The target is a NIPSNAP domain-containing protein from a Caldilineaceae bacterium.

Target sequence: MTIYRFRTVELAAEKEAAAQDVMVRAAAYLTAHYPGVQVKILRTVDGLPHELHMVTRCASLGDLDTYETARADDVGWLALLEEYRALDAQQGTSDHFYELVE

Starting minibinder: MSVPELILAIRKEYRKAFFNYLEKTAGTASLRDKVRAYKRRRQAMKNTHDDAIENTDAPAEVEELKERYFGL

Folding the sequences together gives this model.
Amino acid sequence: MTIYRFRTVELAAEKEAAAQDVMVRAAAYLTAHYPGVQVKILRTVDGLPHELHMVTRCASLGDLDTYETARADDVGWLALLEEYRALDAQQGTSDHFYELVE
Amino acid sequence: MSVPELILAIRKEYRKAFFNYLEKTAGTASLRDKVRAYKRRRQAMKNTHDDAIENTDAPAEVEELKERYFGL
């Protein structure tokens, strides 16, 4: 069962553009390096300001767990994560899960 | 065994338990139940890292392990 994990990050307004740049590059990296995983960055058009959604699509929760375990040792991912952390832009985060209905 | 090595071993055991749950409940547990189990185990792992950070003389190394797994 295909799942989507929506990870919402709340960002400091003055740091949002820099955080977006890192997150978009990170999403591209993860999509390219993890077969069966797709990562996209979304921003609402009419929702709350200064939030970004990191949306991860996997074939299952097991695949999501495998992916999260594997990326924790991935030097390329860790470098991007360090860039993000150094910005100190994040003020909050939450996860919500969606099932693909077809 | 160092504190960071112990944390990694505990993460491995949490992960093993989660996959055993998914196997045993294939076809009987709802996706909602599986998501709840995933979130509970993820929070338990996070709490383990936070407890270790508070109770070790080398908290920076455990912080790094936490960031690697729980970041974005």

All structures and binding effects described here are predicted by computation, and none is measured in the laboratory.

With the starting design as the reference, what does E67W/L72D do to the binder? It makes a far poorer predicted binder. The binder's last residue, L72, nestles among target M23, M54, W77 and Y84, while its backbone hydrogen-bonds to target R7 and R71. Aspartate gives all this up and only grazes target Q90, probably because a charged side chain suits the hydrophobic pocket badly. In helix 3, W67 adds contact with target L81, but any benefit is outweighed.

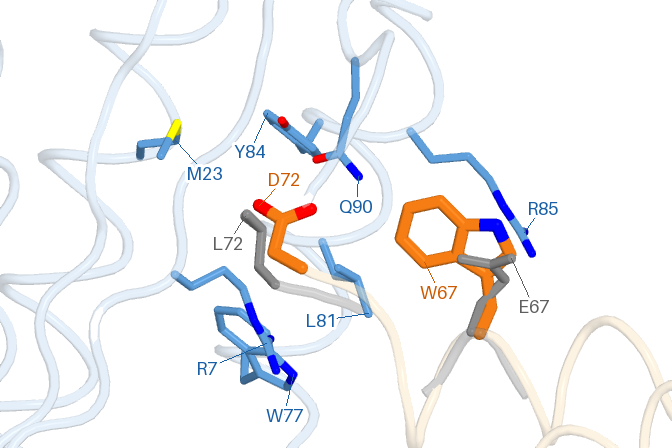
L72D and E67W, with old side chains in gray, new ones in orange, and target residues including M23, W77, L81 and Y84 in blue. Here and below, any dashes link polar atoms that lie close in one sampled model; the text follows the consensus of the predictions, so the two can differ.

How does Y38N/L72V compare with the reference? It is strongly disfavored by the calculation, and the binder can no longer be placed reliably. In helix 2, Y38 lies against target L61, L64, D65 and F97 and hydrogen-bonds to E68. Asparagine probably cannot cover that surface, and valine may be too short for the pocket of binder L72. Either loss could account for the result.

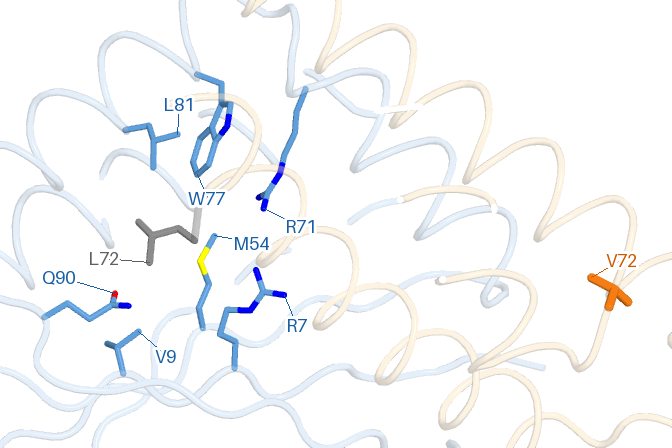
L72V, laid onto the earlier design's pose, with target residues including V9, M54, W77 and L81.

What follows from L31I/D51S/R68K? The design underperforms badly in silico. At binder position 31, isoleucine keeps target I3 but loses E99. At position 68, lysine keeps target L78 but loses A72. Position 51 has no lasting contact either way. Although binder R41 gains a salt bridge to target D65, the losses suggest that shape and reach matter even between chemically similar residues.

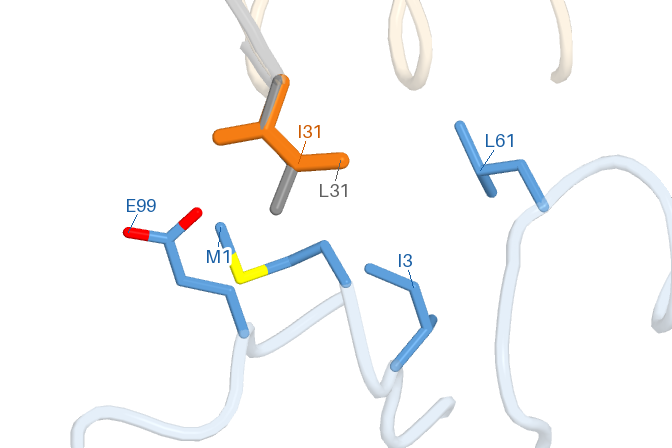
L31I beside target M1, I3, L61 and E99.

Is L22V/R68E/L72V expected to help or hurt? It is expected to hurt greatly, leaving no dependable model of the complex. Binder L22 only brushes target G62, whereas R68 rests on target A72 and L78, and L72 fills the hydrophobic pocket. Shortening L72 is again a plausible cause, though the charge reversal at position 68 may contribute.

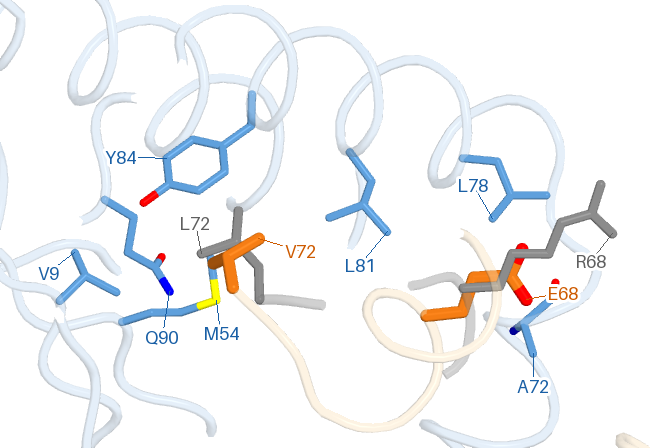
L72V and R68E with target residues including M54, A72, L78 and Y84.

Where does F19M/E67L leave the design? It is a better predicted binder and becomes the reference. L67 keeps the contact with target R85 and adds L81, plausibly a good match between nonpolar side chains. In helix 1, M19 stays against target D65 but leaves G62. Binder R41 also gains a salt bridge to target D65, and binder R42 switches its bridge from target E68 to D95. Neither substitution can be credited alone, and both carry forward.

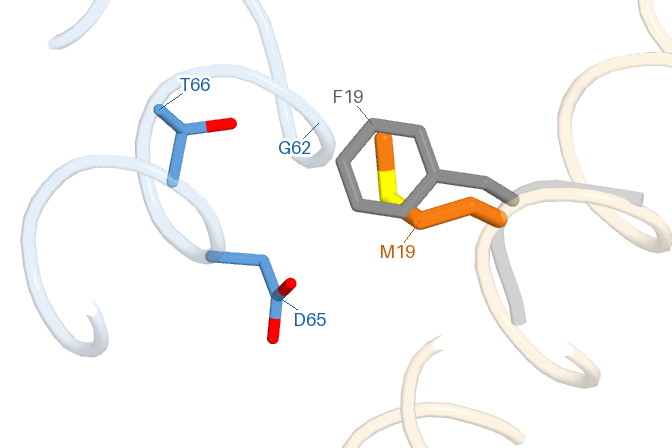
F19M beside target G62, D65 and T66.

Against this reference, how does R41Y/D51E fare? It is expected to be a much weaker binder. Y41, in helix 2, replaces the salt bridge to target D65 with a hydrogen bond and packing, while position 51 still makes no stable contact. Binder R15 loses its bridge to target D65 and its hydrogen bonds to T66 and T69. That loss may outweigh the new salt bridges from binder R11 and R42 to target D73 and E68, respectively.

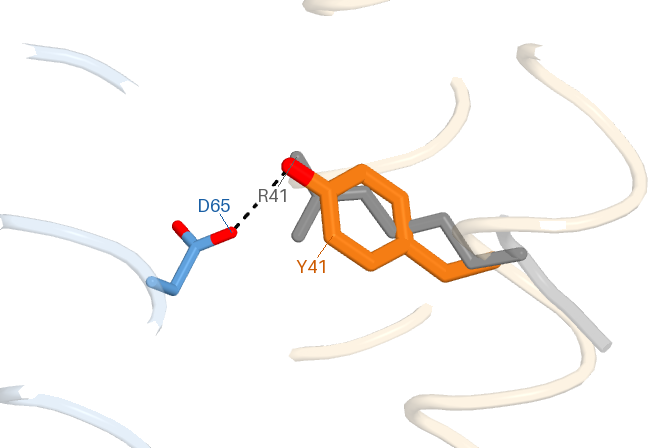
R41Y next to target D65.

What is the effect of K16E/N47D? Predicted binding is about the same, and the reference stays. Neither binder position, 16 in helix 1 or 47 in helix 2, touches the target consistently before or after, which probably explains why the added negative charge is tolerated.

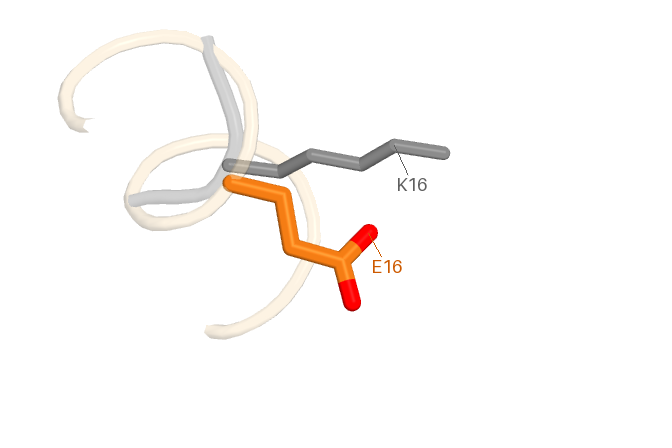
K16E, with no target residue close enough to be drawn.

How does the calculation treat R40A/R41Y? The pair is heavily disfavored. Binder position 40 has no persistent partner, and Y41 trades the salt bridge with target D65 for a hydrogen bond. Once more, binder R15 loses its polar links to target D65, T66 and T69, despite gains elsewhere. The trouble may therefore lie in the disturbance of R15 more than in the tyrosine's own contact.

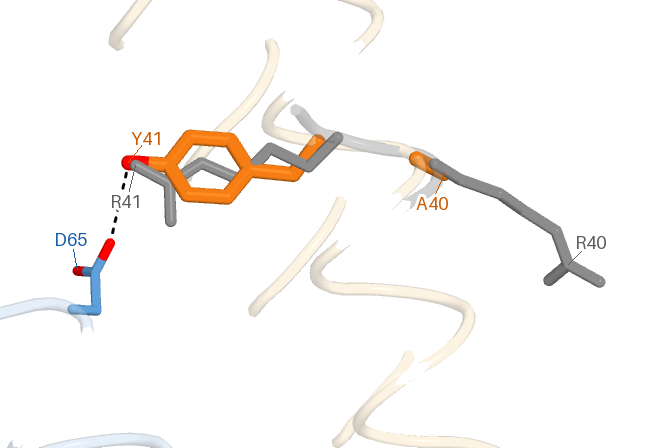
R41Y and R40A, shown with target D65.

What happens with K39F/R40A/Y69R? The result is a far poorer predicted binder whose placement is uncertain. In the reference, K39 of helix 2 hydrogen-bonds to the backbone of target D95 and lies along D95 and F97, while Y69 in the binder's tail touches target A72. A phenylalanine side chain cannot donate a hydrogen bond, which is one possible cause, but this step does not separate the substitutions.

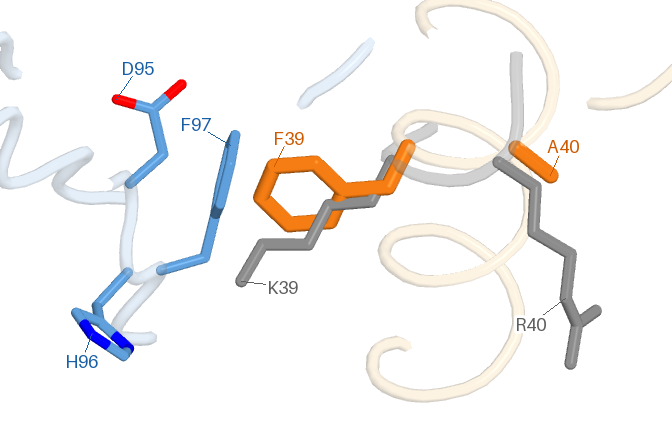
K39F and R40A near target D95, H96 and F97.

And what of R15S/K39F? This pair underperforms by a wide margin in silico, with no trustworthy bound arrangement. Serine lacks the charge and length with which R15, in helix 1, engages target D65, T66 and T69. With K39 also replaced, both of the binder's first two helices probably lose a polar anchor.

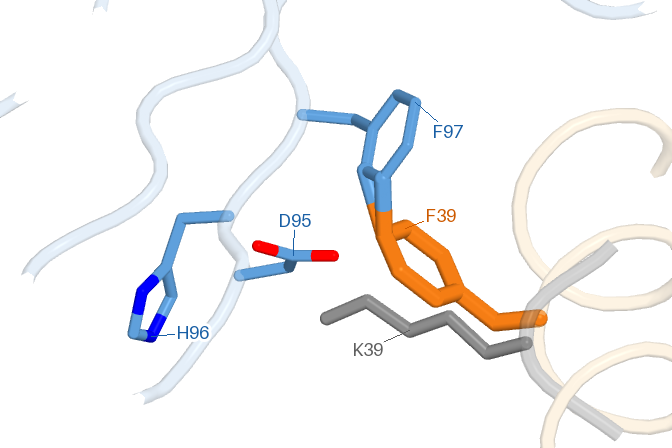
K39F beside target D95, H96 and F97.

How does A9E/K16E/K39F turn out? It is expected to bind much more weakly, and again no reliable complex emerges. Binder A9 and K16 have no regular target contact, and K16E is tolerated in the earlier K16E/N47D step. Suspicion thus falls on K39F: an aromatic ring near target F97 seems no replacement for lysine's hydrogen bond to the target backbone.

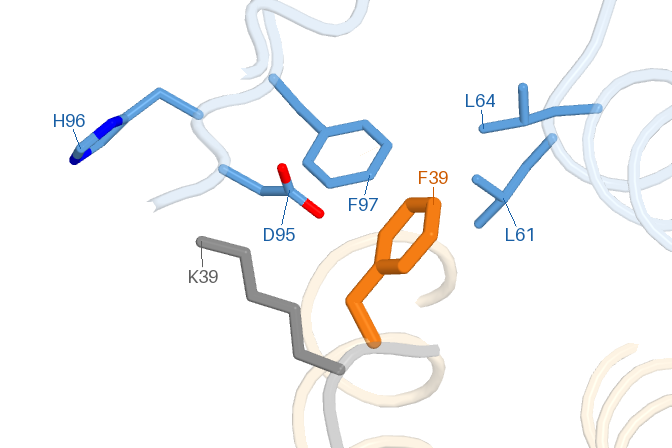
K39F, laid onto the earlier design's pose, with target L61, L64, D95, H96 and F97.

Does V35F/L67A raise or lower predicted binding? It is expected to hurt considerably. In helix 2, F35 touches target F97 as valine does, so the extra bulk finds no new partner. A67 keeps target R85 but no longer reaches L81. Binder K39 also loses its hold on target D95, and binder M19 leaves target D65. Some polar contacts form elsewhere, but the large ring may displace its neighbors while alanine leaves a nonpolar patch uncovered.

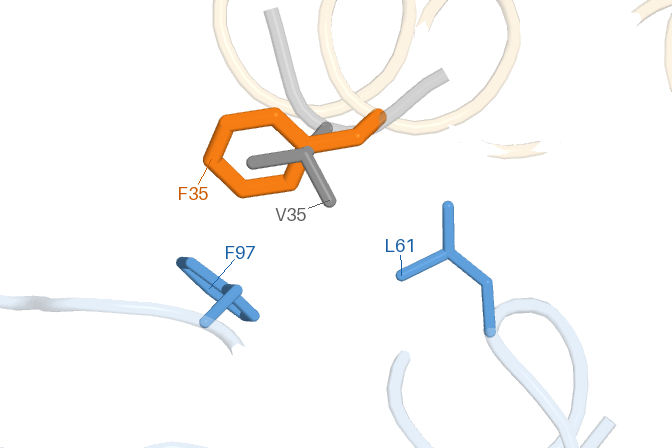
V35F with target L61 and F97.

What comes of placing two tryptophans, R15W/L67W? The calculation strongly disfavors them. W15 still touches target D65 but loses the salt bridge and the hydrogen bonds to target T66 and T69. W67 adds target Y84 to L81 and R85, yet binder F18 leaves target L61 and D65, and binder R68 loses its bridge to target D73. Extra aromatic surface apparently cannot repay these losses.

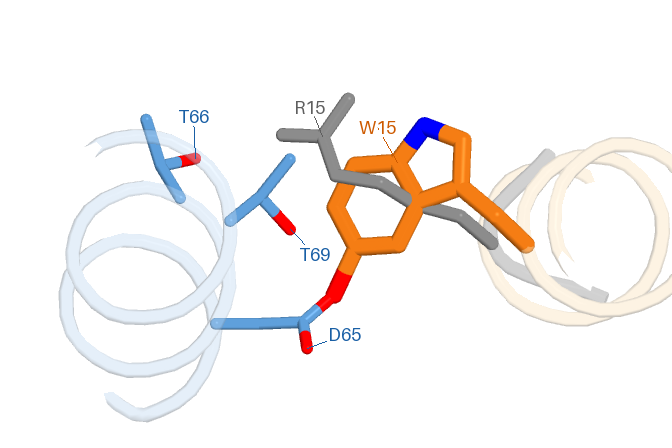
R15W beside target D65, T66 and T69.

How does R15K/L22M/L31F measure up? It is a much poorer predicted binder. K15 retains the positive charge but only rests against target T69, suggesting that the polar network needs arginine's longer, branched end. M22, like leucine, merely skims target G62. F31 exchanges target M1 for F97 and Y98, while binder F18, M19 and R42 each lose an interaction, so the damage may have several sources.

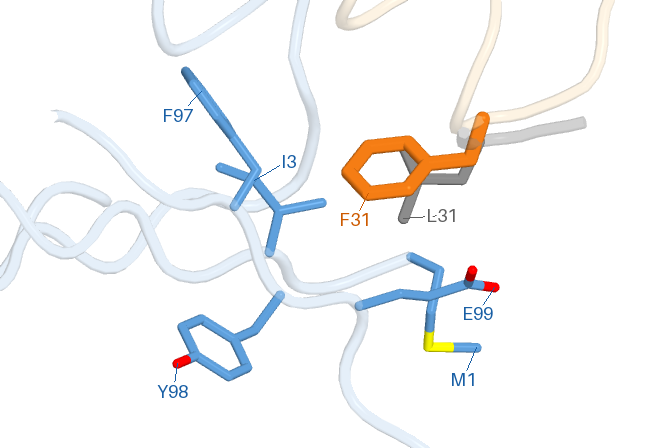
L31F among target M1, I3, F97, Y98 and E99.

What does L31K/K39R do? It underperforms severely in silico, and the binder's position becomes unclear. L31 normally sits against target M1, I3 and E99. Lysine could in principle pair with the glutamate, but it brings charge to a partly nonpolar patch. Arginine at binder position 39 keeps the charge yet may fit poorly by target D95. Without a reliable structure, both explanations remain tentative.

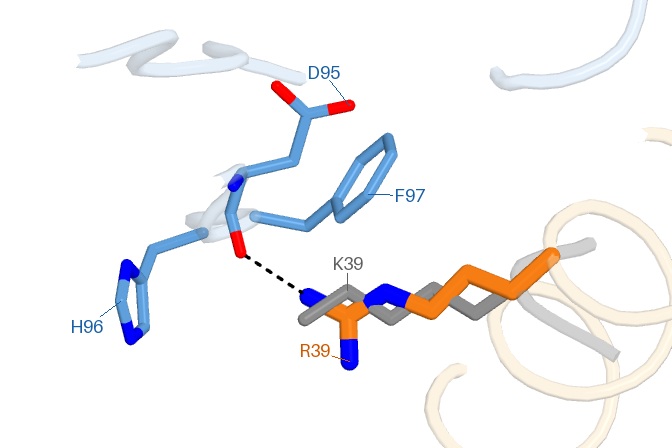
K39R near target D95, H96 and F97.

Is R11I/L31V/Y69W favored or disfavored? The calculation disfavors it sharply. The shorter V31 keeps target M1 but loses I3 and E99, and binder position 11 has no stable contact in either form. W69 adds target T69 to A72, while binder R15 loses its hydrogen bond to target T66. Reduced coverage at position 31 may contribute, but these modest changes do not fully explain so large a drop.

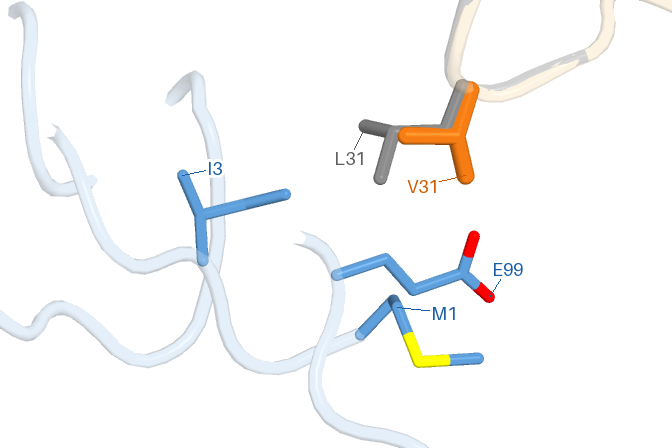
L31V with target M1, I3 and E99.

What results from A9E/R41Y/Y69R? The design outperforms the reference in silico and replaces it, with all three substitutions kept. E9 makes no lasting contact. Y41 lies against target D65 and hydrogen-bonds to it, and binder Y38 and R42 gain packing and a salt bridge, respectively, with the same aspartate. Unlike in the earlier R41Y steps, binder R15 keeps its bridge to target D65 and its hydrogen bond to T69, though not to T66, which may explain the different outcome. Position 69 moves from target A72 to R85, where the like charges offer no obvious benefit, so credit cannot be assigned to one substitution.

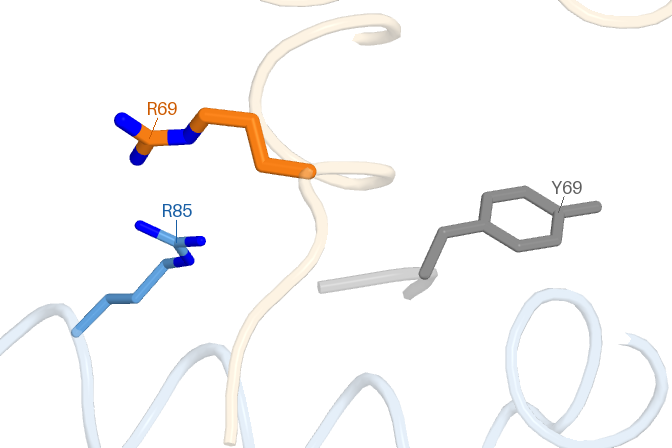
Y69R beside target R85, with the old binder laid onto the new pose.

How does L31M/R42E compare with this reference? It is expected to be a weaker binder and is not kept. R42, in helix 2, forms salt bridges with target D65 and E68. Glutamate loses both and sits near the like charge of target D95. M31 adds target M1 and I3 to E99, and binder R15 and F18 recover contacts, but the charge reversal probably outweighs these gains.

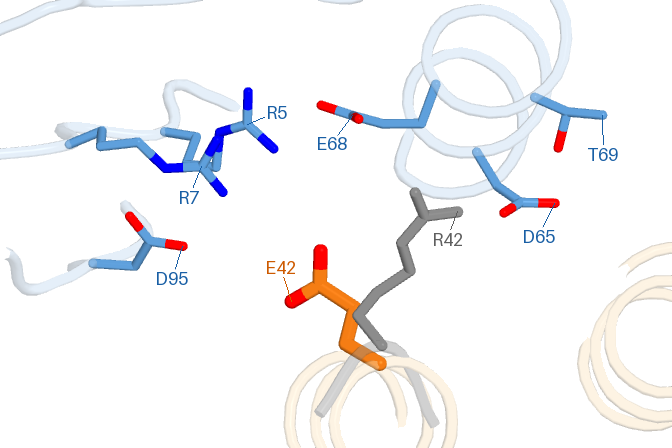
R42E with target residues including D65, E68 and D95.

The best design overall carries A9E/F19M/R41Y/E67L/Y69R. It is a far better predicted binder than the start, and its interface is modelled with confidence.

Final sequence: MSVPELILEIRKEYRKAFMNYLEKTAGTASLRDKVRAYKRYRQAMKNTHDDAIENTDAPAEVEELKLRRFGL

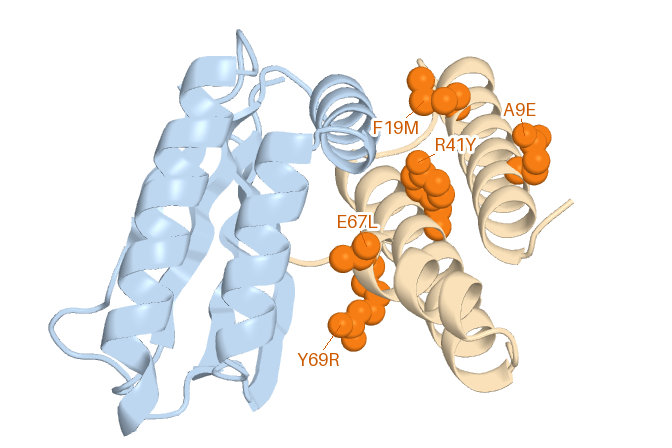
The final complex, with the target in pale blue, the binder in pale orange, and side chains that differ from the start as orange spheres.

Against this target, the predictions favor positive, hydrogen-bonding side chains facing the acidic surface. On the binder, that means arginine at 15 for target D65 and T69, arginine at 42 for target D65 and E68, and lysine at 39 for the backbone of target D95. Tyrosine at binder position 41 appears acceptable when R15 keeps its salt bridge.

They also favor well-fitted nonpolar contacts: binder L72 in the pocket of target M23, M54, W77, L81 and Y84, with its backbone bonded to target R7 and R71, and binder Y38 across target L61, L64 and F97. Medium-sized aliphatic residues, as in binder L31, V35 and L67, accompany the best results, although L67 has no steady contact in the final model.

Designs that shorten or charge L72, shrink Y38, replace R15 or K39, or reverse the charge of R42 are all disfavored, and added aromatic bulk is no dependable remedy. Because every step combines substitutions, these preferences are inferences, firmest where the same pattern recurs, at binder positions 15, 39 and 72.